A protein surface that mixes greasy side chains, charged groups and exposed loop backbone poses a chemical problem: a binder has to cover the nonpolar parts without stripping water from polar groups that it cannot pair. Here that surface belongs to the large ribosomal subunit protein bL21 of Bacillus cereus, and the binder is a nanobody of 120 residues. All structures and binding effects described here are inferred by computation, not observed in an experiment.

The target sequence is: MYAIIETGGKQIKVEAGQAIYIEKLDVEAGETVTFDKVLFVGGENVKVGSPVVEGATVTAKVEKQGRAKKIIVFKYKAKKNNRKKQGHRQPYTKLVVEAINA

The starting nanobody is: EVQLVESGGGLVQPGGSLTLSCAASGSTSDIIFTAWYRQAPGKKRELVAGIESDGTPSYMDSVKGRFTISRDNAKNSVYLQMNSLRAEDTAVYYCAAFVLSSYGRLLKYWGQGTLVTVSS

The predicted pose of the binder on its target:
């Protein structure tokens, strides 16, 4: 059984026991987060949202807050190889999915 | 972008059979679920049967044992075999495809529909 949830403007396929990385939430490690924007539940008993599956939730436990590695943008010029460094670290929240409640 | 073309609708007597086809074209590799919906006059469009990309089928209770959904990956097509048809199965049948795009959006595409009439 899996679900597709919407969080942070993105849609993520999740299964129980899976680690997921999403846009930072204002939560502490060890907290339980409930996602109520469930768009689809797949497996033996499919449920399709219009736009959400009413009454469906996904619960996940916050494992940590973090930042992604720096992203370096390369620009290439025909006569010589020039690099322009731009550092950016995207905040994220790591969670472990506990249950799909559908 | 996905385009869907349904076919196979028609007039059939109670107890009869029909096979509906849904041919998909366009960017079909990202389809996660293909389904048949139906809409009878004055009623909401309802999910009838669906099939996941791995071939796992699902059915509404009223059609279990009578309808079978299948897919042919080589033809990018999904079929609905409808047996033991009843008057209440009369509806316009729509194919729908659900796509999880590379941008992380769940998109829904519809066909034009095919009419199934079950009548003496």
């Amino acid at each position: 059984m899996y679900a597709i949830i919407e969080t942070g403007g993105k849609q993520i396929k999740v299964e129980a026991g899976q680690a997921i990385y999403i846009e930072k939430l204002d939560v502490e490690a060890g907290e339980t987060v409930t996602f109520d924007k469930v768009l689809f539940v797949g497996g033996e008993n499919v449920k399709v949202g219009s736009p959400v599956v009413e009454g469906a939730t996904v619960t996940a436990k916050v494992e940590k807050q973090g930042r992604a590695k720096k992203i370096i943008v390369f620009k290439y010029k025909a006569k010589k190889n020039n690099r322009k460094k731009q550092g950016h670290r995207q905040p994220y929240t790591k969670l472990v999915v506990e249950a799909i409640n559908a | 972008e996905v385009q869907l073309v349904e076919s196979g609708g028609g007039l059939v007597q109670p107890g009869g059979s029909l096979t509906l086809s849904c041919a998909a074209s366009g960017s079909t590799s990202d389809i996660i679920f293909t389904a048949w919906y139906r809409q009878a006059p004055g009623k909401k469009r309802e999910l009838v049967a669906g099939i996941e990309s791995d071939g796992t089928p699902s059915y509404m209770d009223s059609v279990k044992g009578r309808f079978t959904i299948s897919r042919d990956n080589a033809k990018n097509s999904v079929y609905l075999q409808m047996n033991s048809l009843r008057a209440e199965d009369t509806a316009v049948y729509y194919c729908a495809a659900f796509v999880l795009s590379s941008y992380g959006r769940l998109l829904k595409y519809w066909g034009q529909g095919t009419l199934v009439t079950v009548s003496s």

Numbering runs sequentially along each chain, not by an antibody scheme. Every edit is in the binder, whose recognition loops are CDR1, CDR2 and CDR3. Each candidate is built on the best design so far, the current lead, and compared with it.

After the S58Y edit, does predicted binding go down? Yes, it does. A small hydroxyl side chain in CDR2 becomes a large aromatic one, but neither the starting design nor this candidate docks reliably, so no contacts explain the loss. The start remains the current lead.

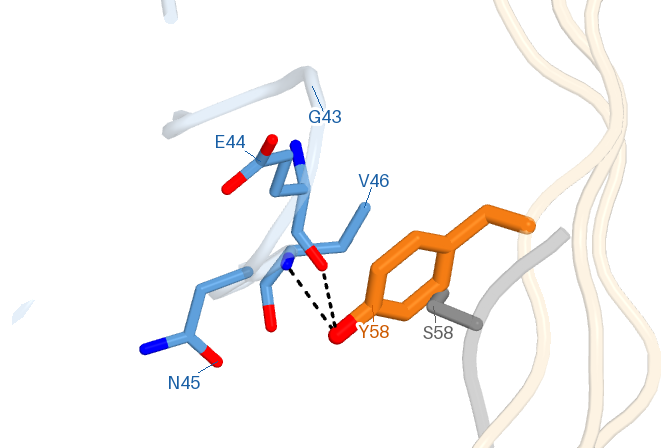
S58Y near target G43, E44, N45 and V46, with the old side chain gray, the new one orange and target residues blue. Here and below, any dashes link polar atoms that lie close in one sampled model; a bond that most other predictions lack is treated as absent in the text.

R105T: keep or toss? Toss; predicted binding worsens. The edit trades a long, positive CDR3 side chain for a short, neutral one, and the binder still has no settled position on the target.

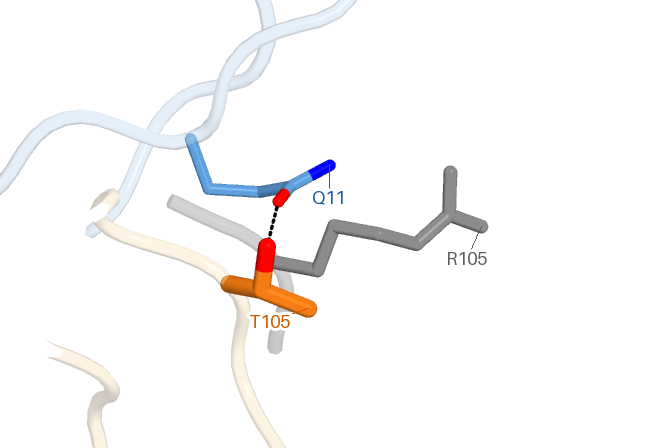
R105T with target Q11.

Does T56I/L106I affect how the binder binds? It seems to: modelled binding weakens. CDR2 loses a hydroxyl at 56, and in CDR3 the branch point of 106 moves closer to the backbone. With no dependable structure and two edits at once, neither can be blamed alone.

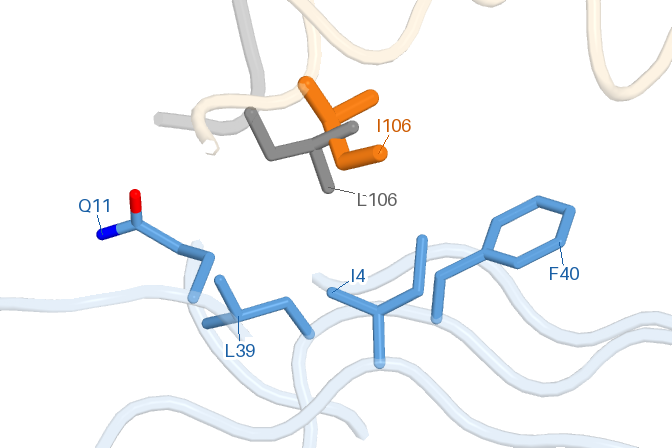
L106I with target I4, Q11, L39 and F40.

With F33M/F98I, is binding expected to fall? Yes, it is. Aromatic rings in CDR1 and CDR3 give way to aliphatic side chains. Both positions stay hydrophobic, but the docking remains too uncertain to say what is lost.

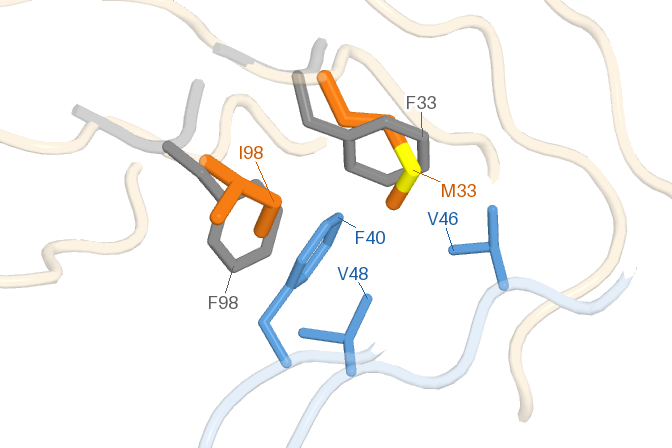
F33M/F98I with target F40, V46 and V48.

Is K108T one to keep or to toss? Toss it; computed binding gets worse. Removing this positive charge from CDR3 leaves the complex as poorly defined as before.

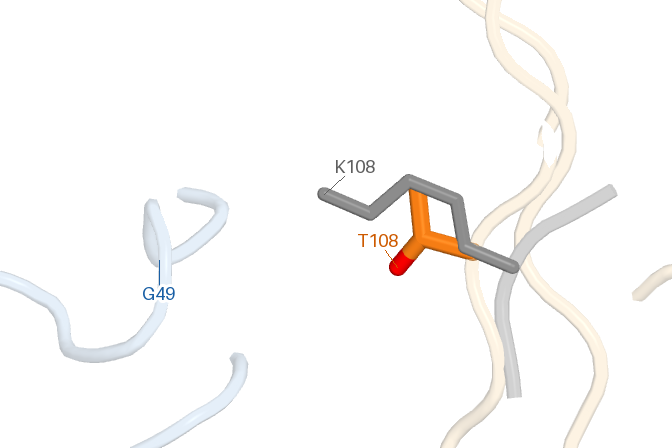
K108T with target G49.

Can you tell whether I32P affects binding? It appears to, and the prediction is weaker binding. Proline restricts the CDR1 backbone and removes an amide hydrogen, though there are no trustworthy contacts to show whether that matters. The starting design is still the current lead.

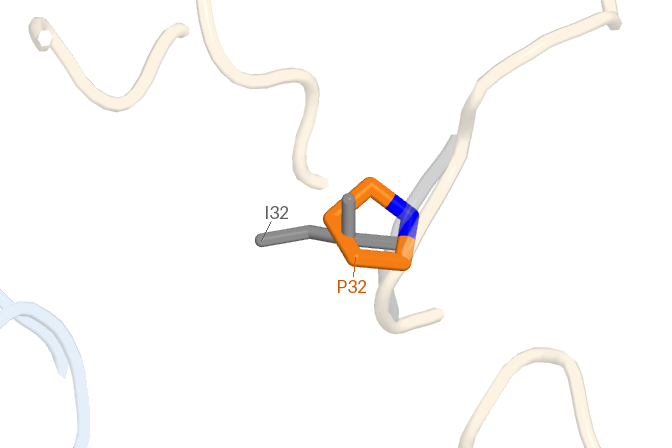
I32P, with the old binder laid onto the new pose.

After E52Q/S58Y/S101D, does predicted binding drop? No, it rises instead, and the previously unplaced binder now takes a defined position. In CDR2, Q52 hydrogen-bonds to the backbone of target G43 and rests against target G43 and V46, while Y58 grazes that same valine. D101, in CDR3, makes no lasting contact.

Unlike glutamate, glutamine can donate a hydrogen bond, which plausibly suits exposed loop backbone. Still, the three edits arrive together and share the credit. All are carried forward, including S58Y, which fares badly alone.

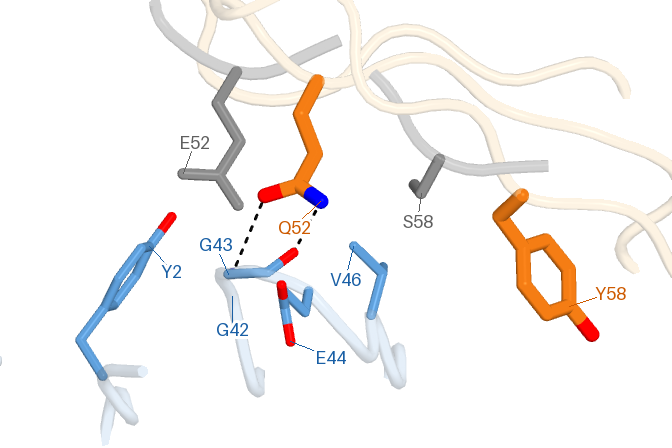
E52Q/S58Y with target Y2, G42, G43, E44 and V46.

G104P: keep or toss, as far as binding goes? Keep; predicted binding improves greatly. In CDR3, glycine only brushes target Q11, whereas proline sits firmly against it. Elsewhere, the backbone of binder L106 gains a hydrogen bond to target Q11, and binder Y58 settles onto target V46. The ring probably both adds contact surface and steadies the loop in a useful shape. This candidate becomes the current lead.

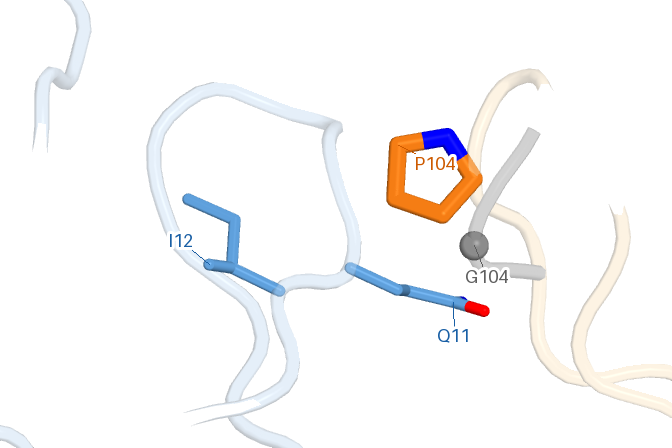
G104P with target Q11 and I12.

Does L106H make a difference to binding? It seems to: modelled binding weakens sharply. In the current lead, this CDR3 leucine lies against target I4 and Q11, with its backbone hydrogen-bonded to the latter. With histidine, reliable docking is lost. A polar ring may be a poor match for a spot beside a greasy isoleucine, and leucine stays.

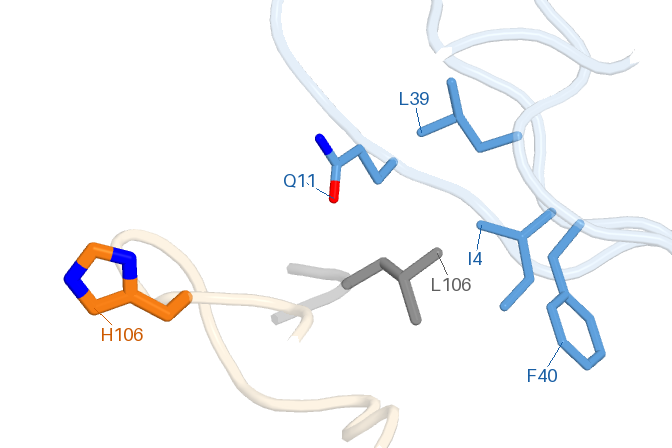
L106H laid onto the earlier design's pose, with target I4, Q11, L39 and F40.

Following Y58N/F98Y/P104G, does computed binding go down? Yes, it goes down. Binder N58 keeps the contact with target V46 and adds a hydrogen bond to the backbone of target E44. Binder Y98 meets target V48 as phenylalanine does, but G104 retreats to a glancing contact with target Q11. Undoing the helpful proline is a likely cause, although the other edits are not tested separately. None is kept.

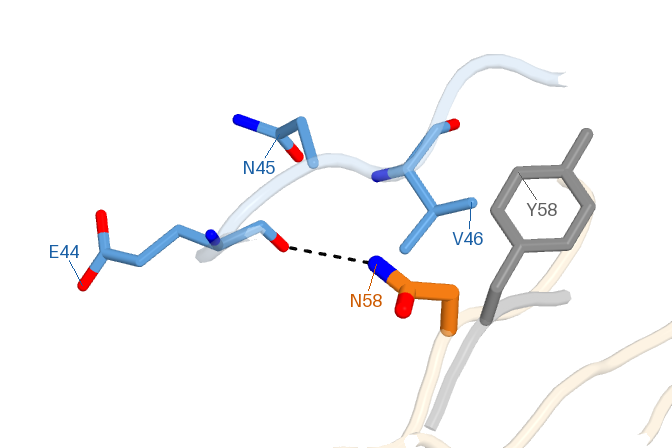
Y58N with target E44, N45 and V46.

Should R105N be kept or tossed? Tossed; predicted binding is far worse. Arginine and asparagine both merely skim target Q11, so the contacts do not explain the loss. Since threonine also fares worse here, arginine may contribute through its charge or its effect on the shape of CDR3.

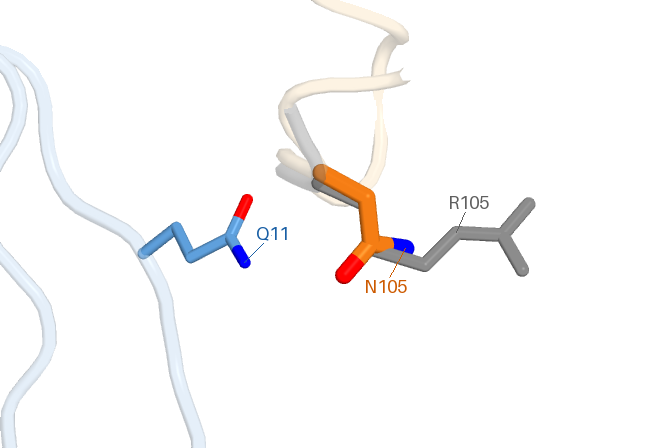
R105N with target Q11.

Does P57L affect how the binder holds the target? It seems to: predicted binding improves. Neither proline nor leucine at this CDR2 position touches the target consistently. The effect may be indirect, perhaps through a freer backbone between binder T56 and Y58. L57 joins the current lead.

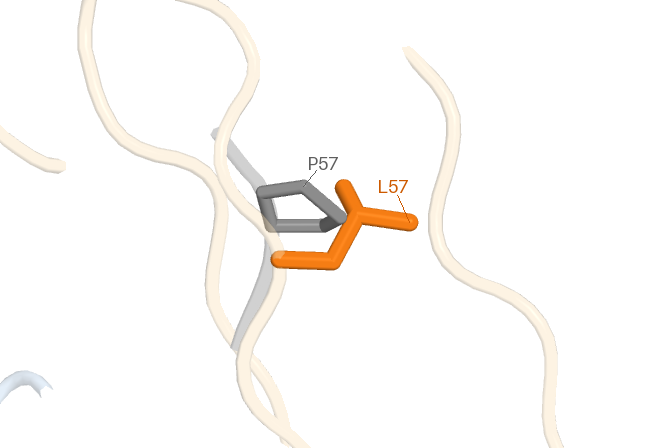
P57L, with no target residue close enough to be drawn.

After Q52I, is binding expected to decline? Yes, and steeply. Binder Q52 hydrogen-bonds to the backbone of target G43 and leans on target V46, whereas the isoleucine candidate finds no dependable placement. A hydrocarbon side chain cannot make that bond, which suggests that nonpolar contact alone is not enough here. Glutamine stays.

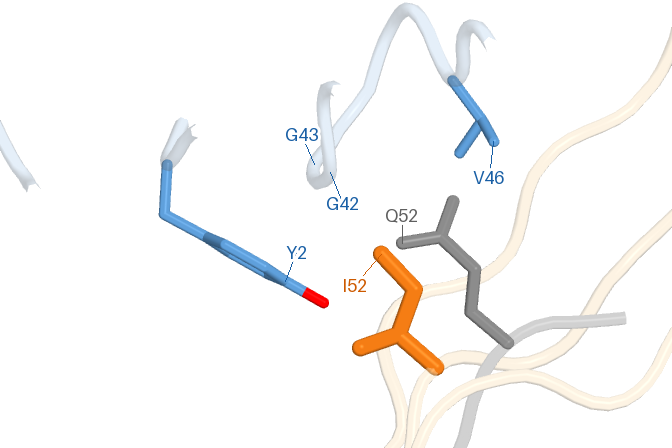
Q52I with target Y2, G42, G43 and V46.

F33V: keep or toss? Toss; modelled binding becomes much worse. This CDR1 phenylalanine covers a hydrophobic patch formed by target F40, V46 and V48, and with valine the complex is no longer well defined. Valine is greasy too, but it is probably too short to reach the patch.

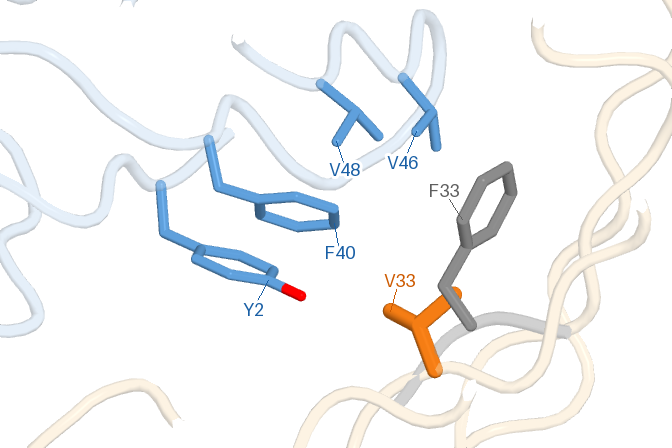
F33V with target Y2, F40, V46 and V48.

Can you tell whether T56E changes binding? It appears to: computed binding weakens. In CDR2, threonine lightly touches target G43 and E44, while glutamate presses against target E44. The closer contact brings two negative side chains together, so repulsion is a reasonable explanation. The edit is dropped.

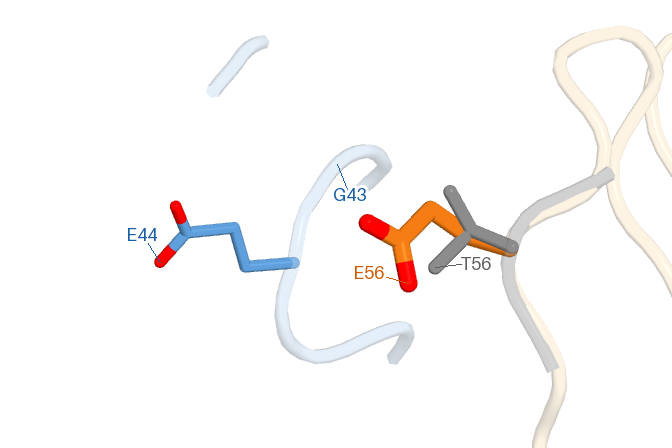
T56E with target G43 and E44.

With Q52D, does predicted binding go down? Yes, by a large margin. Glutamine's bond to the target G43 backbone and its contact with target V46 give way to an uncertain docking. Aspartate is shorter and, when charged, has no side-chain hydrogen to donate. Together with isoleucine and the original glutamate, it points to a need for a neutral donor with enough reach, and Q52 is retained.

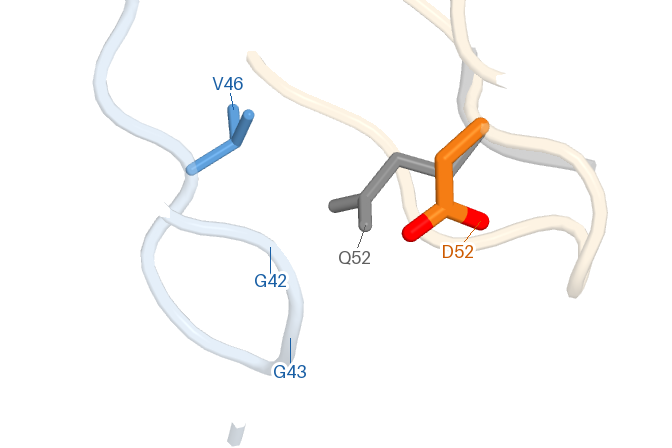
Q52D laid onto the earlier design's pose, with target G42, G43 and V46.

Is Y103S/K108P a pair to keep or to toss? Keep it; predicted binding improves. In CDR3, Y103 has no stable contact and S103 just reaches target G9, while K108 grazes target G49 and P108 has no steady partner.

The larger change is that the binder shifts on the target. Its framework residue L47 now meets target V46, its Q52 hydrogen-bonds to target Y2, and its T56 rests on target G43. In exchange, binder L100 leaves target K13, and binder L106 loses both its contact with target I4 and its backbone bond to target Q11. A reshaped CDR3 may allow this new seating, but neither edit can be credited alone. Both enter the current lead.

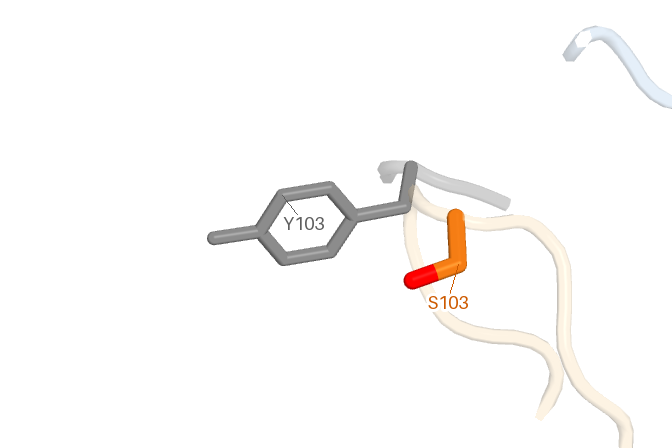
Y103S, with the old binder laid onto the new pose.

Does F33L affect binding? It doesn't appear to; the prediction stays about level. Of the phenylalanine's three target partners, F40, V46 and V48, leucine keeps only F40. A nonpolar side chain long enough to reach that ring may therefore suffice, aromatic or not. With no gain, the current lead keeps F33.

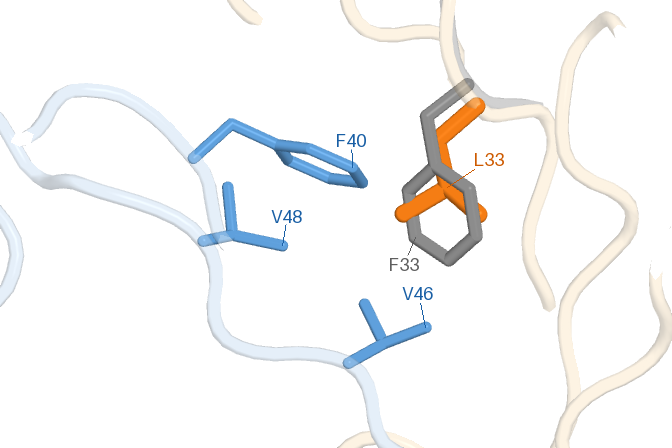
F33L with target F40, V46 and V48.

After F33N, does modelled binding fall? Yes, it falls a long way. Where phenylalanine lies across target F40, V46 and V48, asparagine leaves the binder without a reliable position. Asparagine is close to leucine in size and shape, so its polarity is the likely problem beside this greasy patch. The edit is discarded.

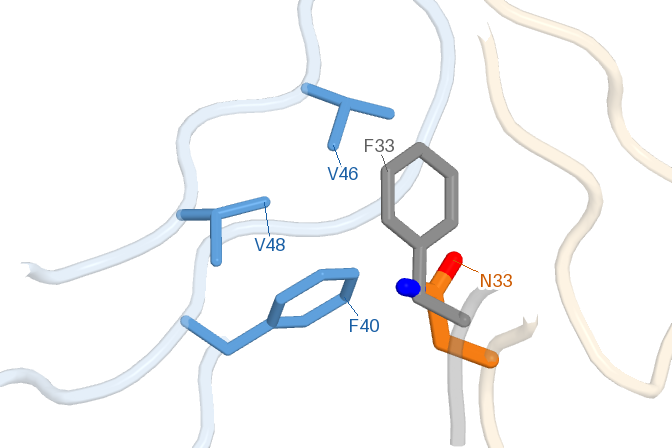
F33N with target F40, V46 and V48.

The best design overall carries E52Q/P57L/S58Y/S101D/Y103S/G104P/K108P. It is predicted to bind far better than the start, with a confidently modelled interface.

Its sequence is: EVQLVESGGGLVQPGGSLTLSCAASGSTSDIIFTAWYRQAPGKKRELVAGIQSDGTLYYMDSVKGRFTISRDNAKNSVYLQMNSLRAEDTAVYYCAAFVLDSSPRLLPYWGQGTLVTVSS

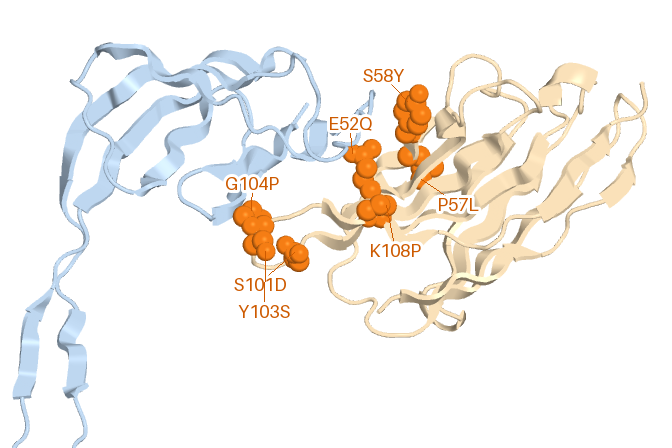
The whole final complex, with the target pale blue, the binder pale orange and the side chains that differ from the start as orange spheres.

For this target, the predictions favor hydrophobic cover over its F40, V46 and V48. Binder F33 spans all three, helped by binder I32 and L106 on target F40, binder L47 and Y58 on target V46, and binder F98 on target V48. Position 33 does best with a sizeable nonpolar side chain, either phenylalanine or leucine. Beside that patch, the predictions favor glutamine at binder position 52, where its neutral amide bonds to target Y2 and the backbone of target G43.

In CDR3, they favor proline at 104, which nestles among target E6, G9, K10, Q11 and L39, while binder L100 covers target I4 and Q11. Leucine at binder position 57 and arginine at 105 are also preferred, although direct contacts do not show why.

In the binder, the predictions advise against a short or polar side chain at 33, an acidic or purely greasy one at 52, a negative charge at 56 next to target E44, a return to glycine at 104, and histidine in place of leucine at 106.